The target is a DUF3576 domain-containing protein from Alphaproteobacteria, and the binder is a helical miniprotein of 67 residues.

Target sequence: MIRLSRTAILATAILSLSACGGGRATSGALAPSQVTTIGVNSYLWRASLETLTFMGLTQTDSNGGVLVTDWYVNPQAPTERMKVTATILDQDLRADALRVSAVREVNQGGQWVSAPVKAATVQKLEDVILTRARDLRRTAITG

Starting design: DEARRAAALHLAELALEAGARIGSERIAEELLRIFLSLFGVSDEEIEEVAELFRREFERRYGELRRQ

The predicted pose of the binder on its target:
Amino acid sequence: MIRLSRTAILATAILSLSACGGGRATSGALAPSQVTTIGVNSYLWRASLETLTFMGLTQTDSNGGVLVTDWYVNPQAPTERMKVTATILDQDLRADALRVSAVREVNQGGQWVSAPVKAATVQKLEDVILTRARDLRRTAITG
Amino acid sequence: DEARRAAALHLAELALEAGARIGSERIAEELLRIFLSLFGVSDEEIEEVAELFRREFERRYGELRRQ
């Protein structure tokens, strides 16, 4: 008859919002990094494998968290070679759980001689591996 | 100088394969830039090679970049 019941509208709105509290946090996503028998973060391990495998891998000790490449030699520049080592030191996905080192050598007169490697560039490689590990974790959680 | 460029292009080929395997052109380009820098390639040549990498990645994998 008369359409003046604004009080009923308010009651309806209050009822419809009670479901917002069901959100729980990022939940167990924070802890489980495949921690069964290995003492290293599985996402960091996989990311290291994915990014470094093109160089050839000499050592892949997942229990110790050590990944060592072959001496990579570009066939178009055979007087240079590089070896990369990735070491994963923690079960948590943390920036300081990954350490990358690189050794570069050049052949001078039949001898392999150490050549400089920019520390900032090695740091960028660590950052790429870390970023990839975070992407792998995100995909596994939100999948 | 041609040998140095051929070496850089070889790394770009490896990066193309890595990008397809990982499913990320961006990560592969970053890896390419990093390894070119580790081998002492100049910043100017790195940009040149990265441009070629992006064109070739799109040509080879453009339909597949959406996984």

The binder's first helix lays Ala6, Ala7, His10, Leu11 and Leu14 along the target's Tyr72 to Gln76 loop and nearby Phe54, while its Arg21 hydrogen-bonds to the backbone of target Glu50. The second helix sets Ile27, Leu31, Ile34, Phe35, Leu38 and Phe39 against a largely nonpolar surface, formed by two target helices and the strand carrying Met82.

Every structure and every outcome described here is computed, not measured. Each round is compared with the reference, the best design up to that point, which is initially the starting design.

## Round 1: L52I

What does L52I do in the binder's third helix? The predicted effect is neutral, and the reference stays. Neither leucine nor isoleucine keeps a lasting contact with the target here, so exchanging these similar side chains probably goes unfelt at the interface.

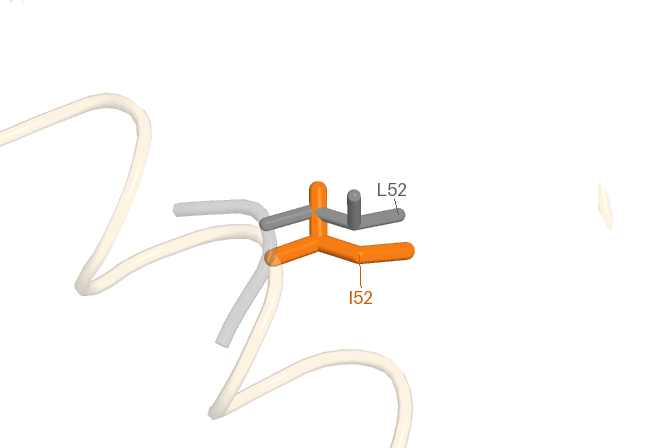
L52I, with the old side chain gray and the new one orange; target residues, blue in these close-ups, are too distant to appear here. Here and below, any dashes link polar atoms that lie close in one sampled model; some don't hold up in repeat predictions, and the text doesn't count them.

## Round 2: R21L

How does the first helix respond to R21L? The change is predicted to weaken binding and is dropped. Binder Arg21 donates a hydrogen bond to the backbone of target Glu50. Leucine's side chain cannot do this and finds no replacement contact, which may explain the loss.

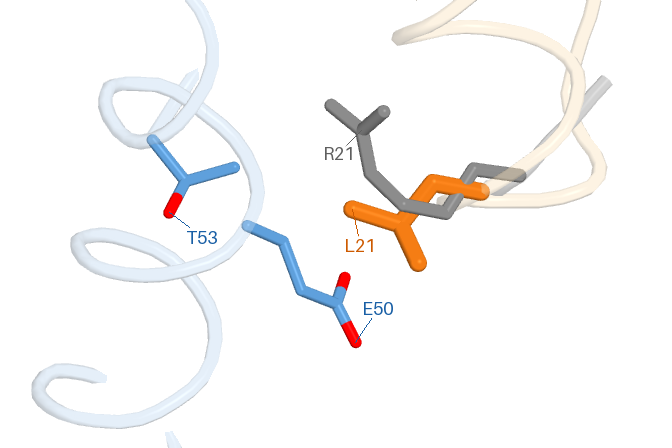
R21L beside target Glu50 and Thr53.

## Round 3: H10Q

What follows from H10Q, opposite the target loop? It is inferior by the score and is set aside. Binder His10 hydrogen-bonds to target Tyr72 and rests against Asn74 and Pro75, whereas glutamine keeps only the Asn74 contact. A flat ring seems to fit this loop better than a flexible amide does.

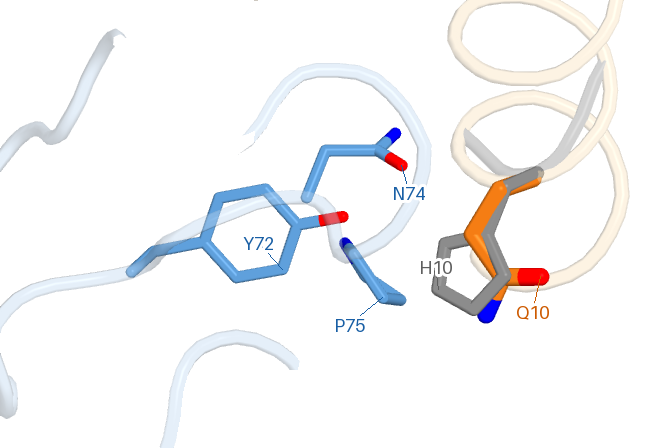
H10Q with target Tyr72, Asn74 and Pro75, the old binder laid onto the new pose.

## Round 4: L38R

What happens with L38R in the second helix? The predicted effect is strongly negative, and the change is discarded. Binder Leu38 nestles against target Met82 and Thr121. With arginine, the binder can no longer be placed reliably. A likely reason is the cost of forcing a long, charged side chain into a spot suited to a hydrocarbon.

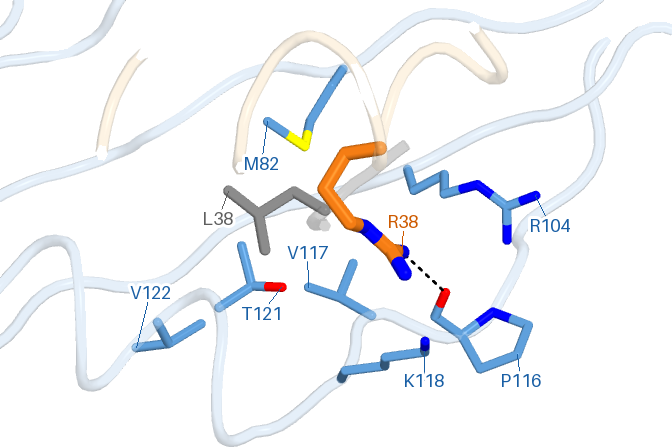
L38R among target residues including Met82, Arg104, Lys118 and Thr121.

## Round 5: F35G+L38R

How does the pair F35G+L38R fare? It is far inferior by the score and is not kept. Binder Phe35 normally contacts target Phe54, Met55, Met82 and Leu125, next to Leu38, but this variant has no dependable binding position. Glycine removes the ring and tends to loosen a helix. However, L38R is already very damaging alone, so the cost of F35G cannot be read from this round.

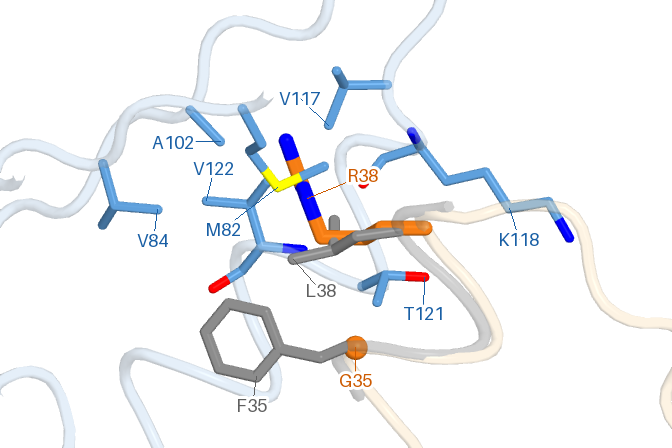
F35G+L38R near target Met82, Val84 and Thr121, the variant laid onto the earlier design's pose.

## Round 6: A6F

What comes of A6F, early in the first helix? It is predicted to weaken binding, so alanine stays. Both side chains touch target Gln76, and the larger ring finds no further partner. Meanwhile, binder Arg21 loses its hydrogen bond to target Glu50. The extra bulk may shift the helix without offering anything in return.

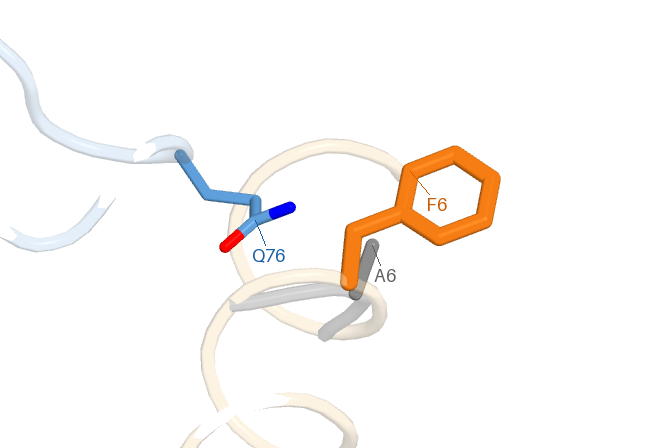
A6F beside target Gln76, the old binder laid onto the new pose.

## Round 7: A7H+L31T

What does A7H+L31T, one change in each contacting helix, bring? The predicted effect is negative, and neither is retained. Binder Ala7 touches target Gln76 and makes a backbone hydrogen bond to Asn74. Histidine spreads further along the loop, hydrogen-bonding to Tyr72 and Asn74.

At binder position 31, threonine gives up leucine's contacts with target Thr51 and Val128 and touches Phe54 instead. Binder His10, Arg21 and Phe35 also lose contacts. Either change could be responsible, but a richer network at one site evidently need not improve the whole.

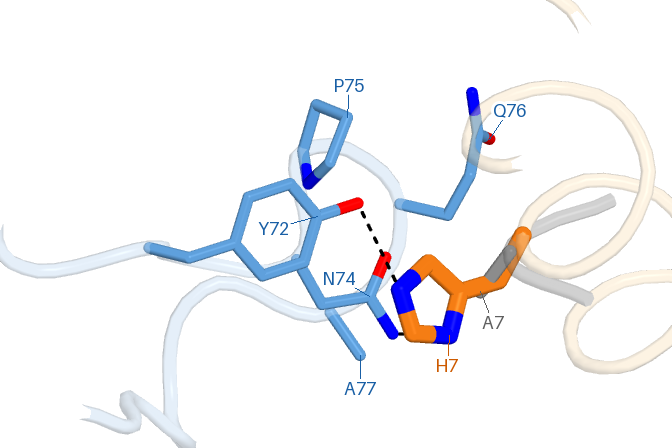
A7H with target Tyr72, Asn74, Pro75, Gln76 and Ala77.

## Round 8: H10A+F39M

How does H10A+F39M compare with the reference? It is inferior by the score and goes no further. Alanine only grazes target Asn74 and Gln76, losing histidine's bond to Tyr72. Methionine keeps binder Phe39's contact with target Met82 and adds a backbone hydrogen bond to Arg104, but leaves Tyr72 and Glu80. Both changes withdraw a ring from Tyr72, a plausible cause, though their shares cannot be separated.

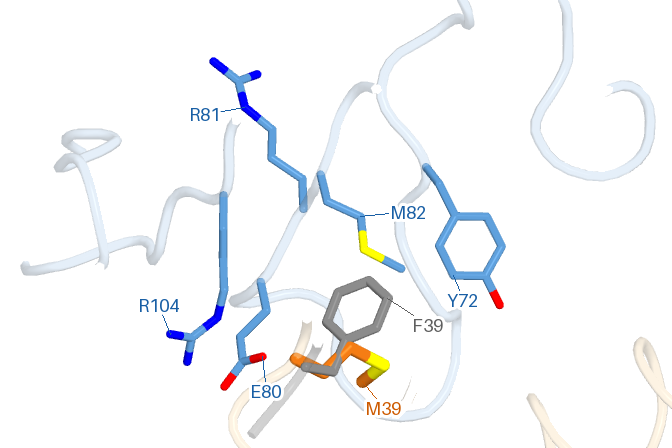
F39M with target Tyr72, Glu80, Met82 and Arg104.

## Round 9: I22V+I34S

What is the result of I22V+I34S? The pair is predicted to weaken binding greatly and is rejected. In the reference, binder Ile22 just brushes target Glu50 and Arg132, while Ile34 lies against Lys124, Leu125 and Val128. The variant's placement is too uncertain to assign contacts. Putting a polar serine on that nonpolar patch is a reasonable suspect, but I22V may contribute.

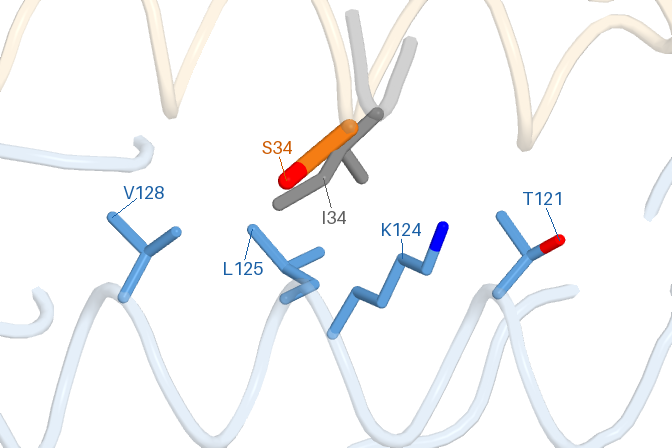
I34S with target Thr121, Lys124, Leu125 and Val128.

## Round 10: A3S

What does A3S do near the binder's N-terminus? Predicted binding is essentially unchanged, and the reference stands. Alanine makes only glancing contact with target Gln76, while serine hydrogen-bonds to its backbone. At this edge, the new bond probably just replaces one that water could supply.

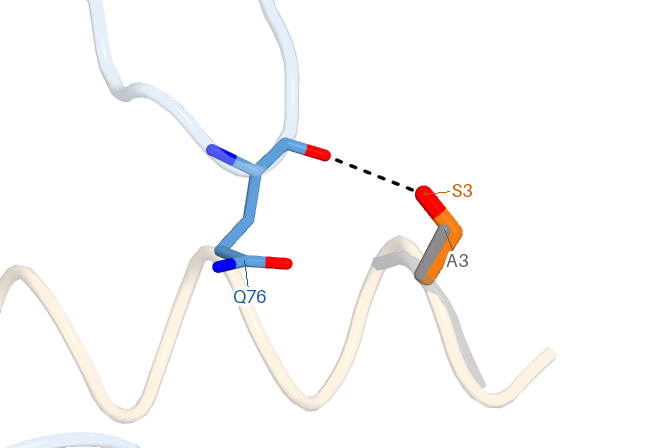
A3S beside target Gln76, the old binder laid onto the new pose.

## Round 11: A15I

How does A15I affect the first helix? It is predicted to strengthen binding, and this design becomes the reference. Binder Ala15 has no consistent target contact, but isoleucine reaches target Phe54, and binder Leu11 now meets the same ring. Binder His10 and Ile34 also gain contacts, with target Gln76 and Thr121 respectively.

Covering an aromatic ring with hydrocarbon is the likely benefit. The bond from binder Arg21 to target Glu50 disappears, so that bond is dispensable in this setting.

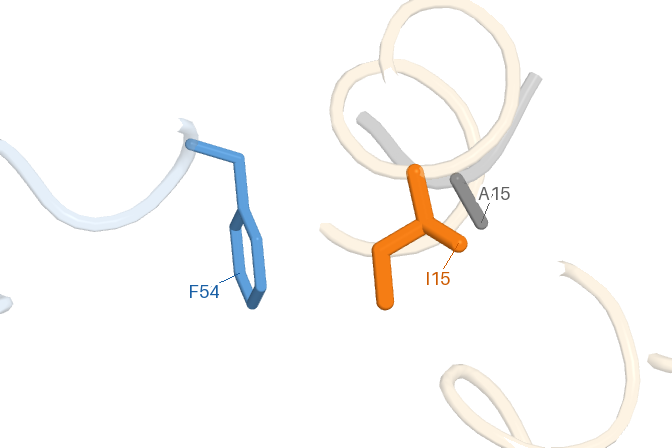
A15I beside target Phe54.

## Round 12: I34V

What does I34V do to the design carrying A15I? It is superior by the score and joins the reference. Valine keeps isoleucine's contacts with target Lys124 and Leu125 but lets go of Thr121 and Val128, and binder Glu30 also leaves Val128.

In exchange, binder Ile27 reaches target Thr131, binder Leu31 reaches target Phe54, and binder Phe35 reaches target Leu52. A slightly smaller side chain may let the second helix settle closer. Unlike the serine of round 9, valine stays nonpolar.

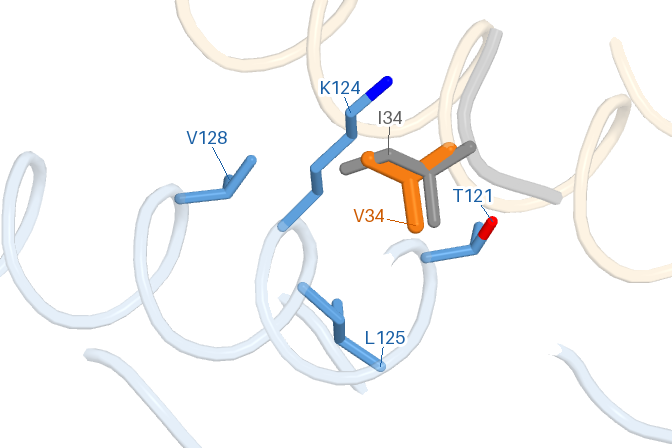
I34V with target Thr121, Lys124, Leu125 and Val128.

## Round 13: I22E

What happens when I22E puts a charge at the end of the first helix? The predicted effect is strongly negative, so isoleucine remains. In the current reference, binder Ile22 sits against target Glu50 and Arg132, and its backbone hydrogen-bonds to Arg132. With glutamate, the prediction settles on no trustworthy arrangement. Losing nonpolar contact and bringing an acid near Glu50 could both matter.

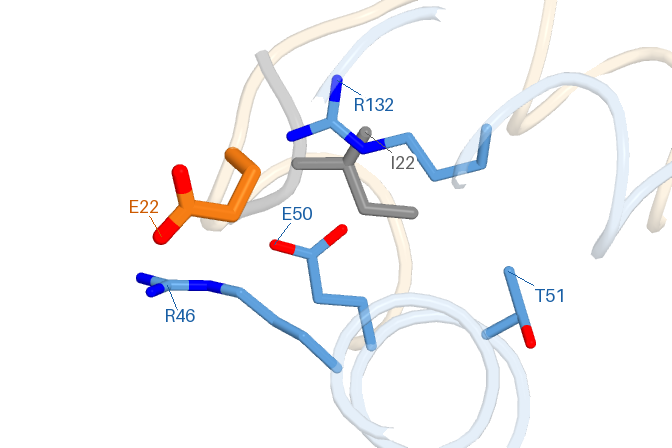
I22E near target Arg46, Glu50, Thr51 and Arg132, the variant laid onto the earlier design's pose.

## Round 14: S24I+L52I

How does S24I+L52I turn out? It is far inferior by the score and is abandoned. Binder Ser24, in the loop between the first two helices, holds no regular target contact, and isoleucine only skims target Arg132 and Asp135. Binder position 52 stays off the interface.

Since L52I was neutral on the starting design, suspicion falls on S24I. The contacts do not explain so large a drop; perhaps a branched side chain disturbs the turn.

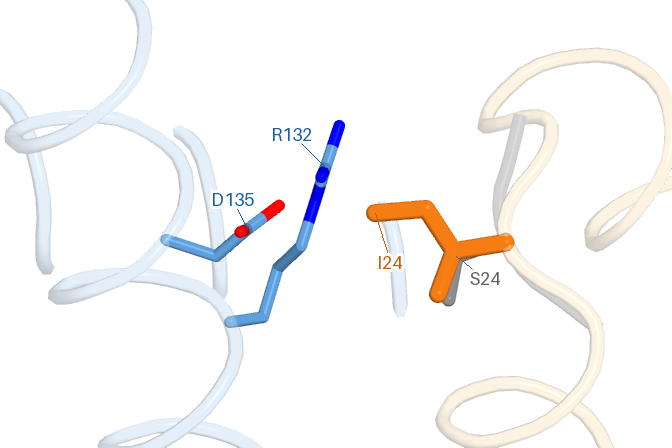
S24I near target Arg132 and Asp135.

## Round 15: L14V

What is the effect of L14V in the first helix? The design is about level with the reference by the score, and leucine is kept. Valine still touches target Phe54 but no longer reaches Tyr72. Binder Leu11 slips off Phe54, while His10 gains a hydrogen bond to target Asn74. These shifts appear to balance.

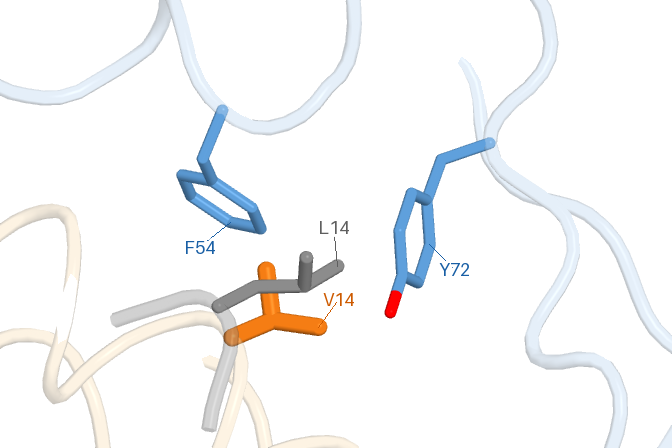
L14V with target Phe54 and Tyr72.

## Round 16: L14V+I22E

What do the two changes in L14V+I22E do together? They are predicted to weaken binding sharply and are not adopted. Binder Val14 again touches only target Phe54. Binder Glu22 forms a salt bridge with target Arg132 but lies close to the like charge of Glu50. Binder Ile15 and Leu31 lose target Phe54, and Phe35 loses target Leu52.

The single changes in rounds 13 and 15 point to I22E as the main cause. The salt bridge apparently cannot repay the repulsion and lost packing.

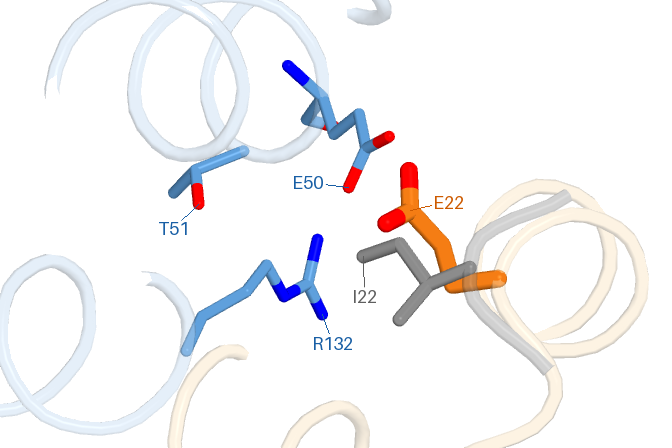
I22E with target Glu50, Thr51 and Arg132.

## Round 17: L31I

What follows from L31I in the second helix? The predicted effect is negative, and the reference holds. Binder Leu31 spans target Thr51, Phe54 and Val128, whereas isoleucine keeps only Thr51. Binder Ile22, Ile27 and Phe35 lose interactions too. Isoleucine branches next to the backbone, as does the threonine of round 7, and that shape seems less able to bridge the two target helices.

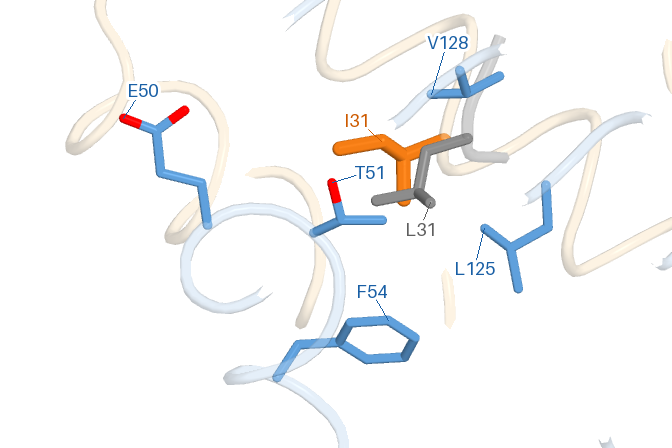
L31I with target Glu50, Thr51, Phe54, Leu125 and Val128.

## Round 18: S37D+G62P

What does S37D+G62P bring? The pair is predicted to strengthen binding, and both changes enter the reference. Binder Ser37, in the second helix, hydrogen-bonds to target Thr121. Aspartate keeps that bond, fits more closely against Thr121 and adds a salt bridge to Lys118.

Binder position 62 lies in a loop off the interface, where proline may stiffen the chain. The salt bridge is an appealing explanation, but neither change is tested alone.

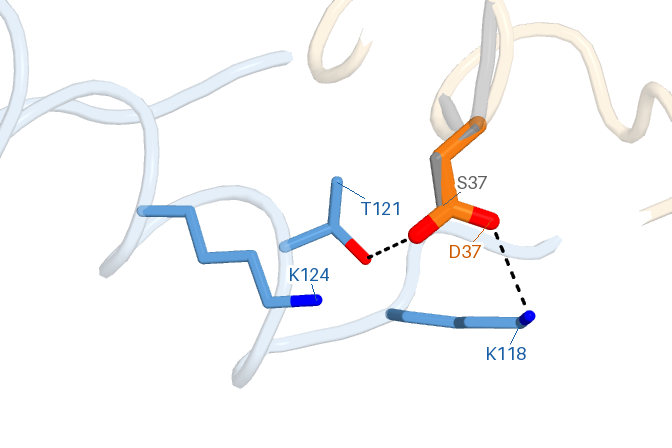
S37D with target Lys118, Thr121 and Lys124.

## The best design

The best design carries A15I+I34V+S37D+G62P. It is far superior to the start by the score, and its interface is predicted with confidence.

Final design: DEARRAAALHLAELILEAGARIGSERIAEELLRVFLDLFGVSDEEIEEVAELFRREFERRYPELRRQ

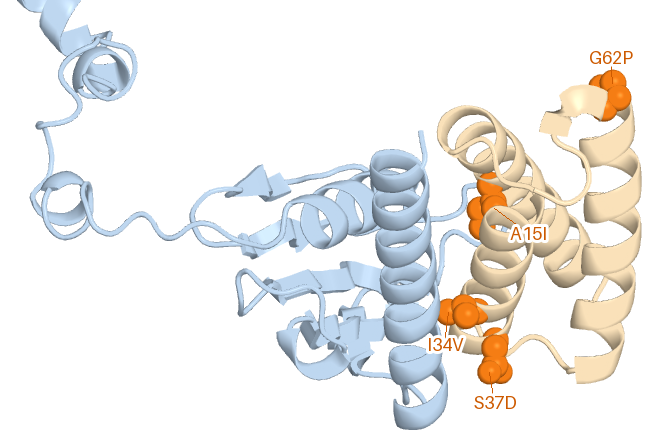
The whole final complex, with the target pale blue, the binder pale orange and the side chains that differ from the start as orange spheres.

## What this target wants

The predictions favor a nonpolar core fitted around target Phe54, Met82, Leu125 and Val128. Binder Leu11, Leu14, Ile15, Leu31 and Phe35 all converge on Phe54. Position 15 does better with isoleucine than alanine, 31 with leucine than isoleucine, and 34 with valine than isoleucine, while 14 accepts leucine or valine. Leu38 and Ile22 are best left nonpolar. Binder Phe35 and Phe39 make broad contacts, although neither is changed alone.

Along the target loop, the predictions favor a small residue at binder position 6 and histidine at 10. Charges fit at the rim, where binder Arg4, Arg26 and Asp37 pair with target Glu80, Asp135 and Lys118 in the final model, though their individual value is untested.

They disfavor arginine at binder position 38, glutamate at 22, leucine in place of Arg21 in the starting design, and probably isoleucine in the turn at 24. Against this target, a new hydrogen bond or salt bridge appears to be a poor trade if it disturbs the nonpolar fit.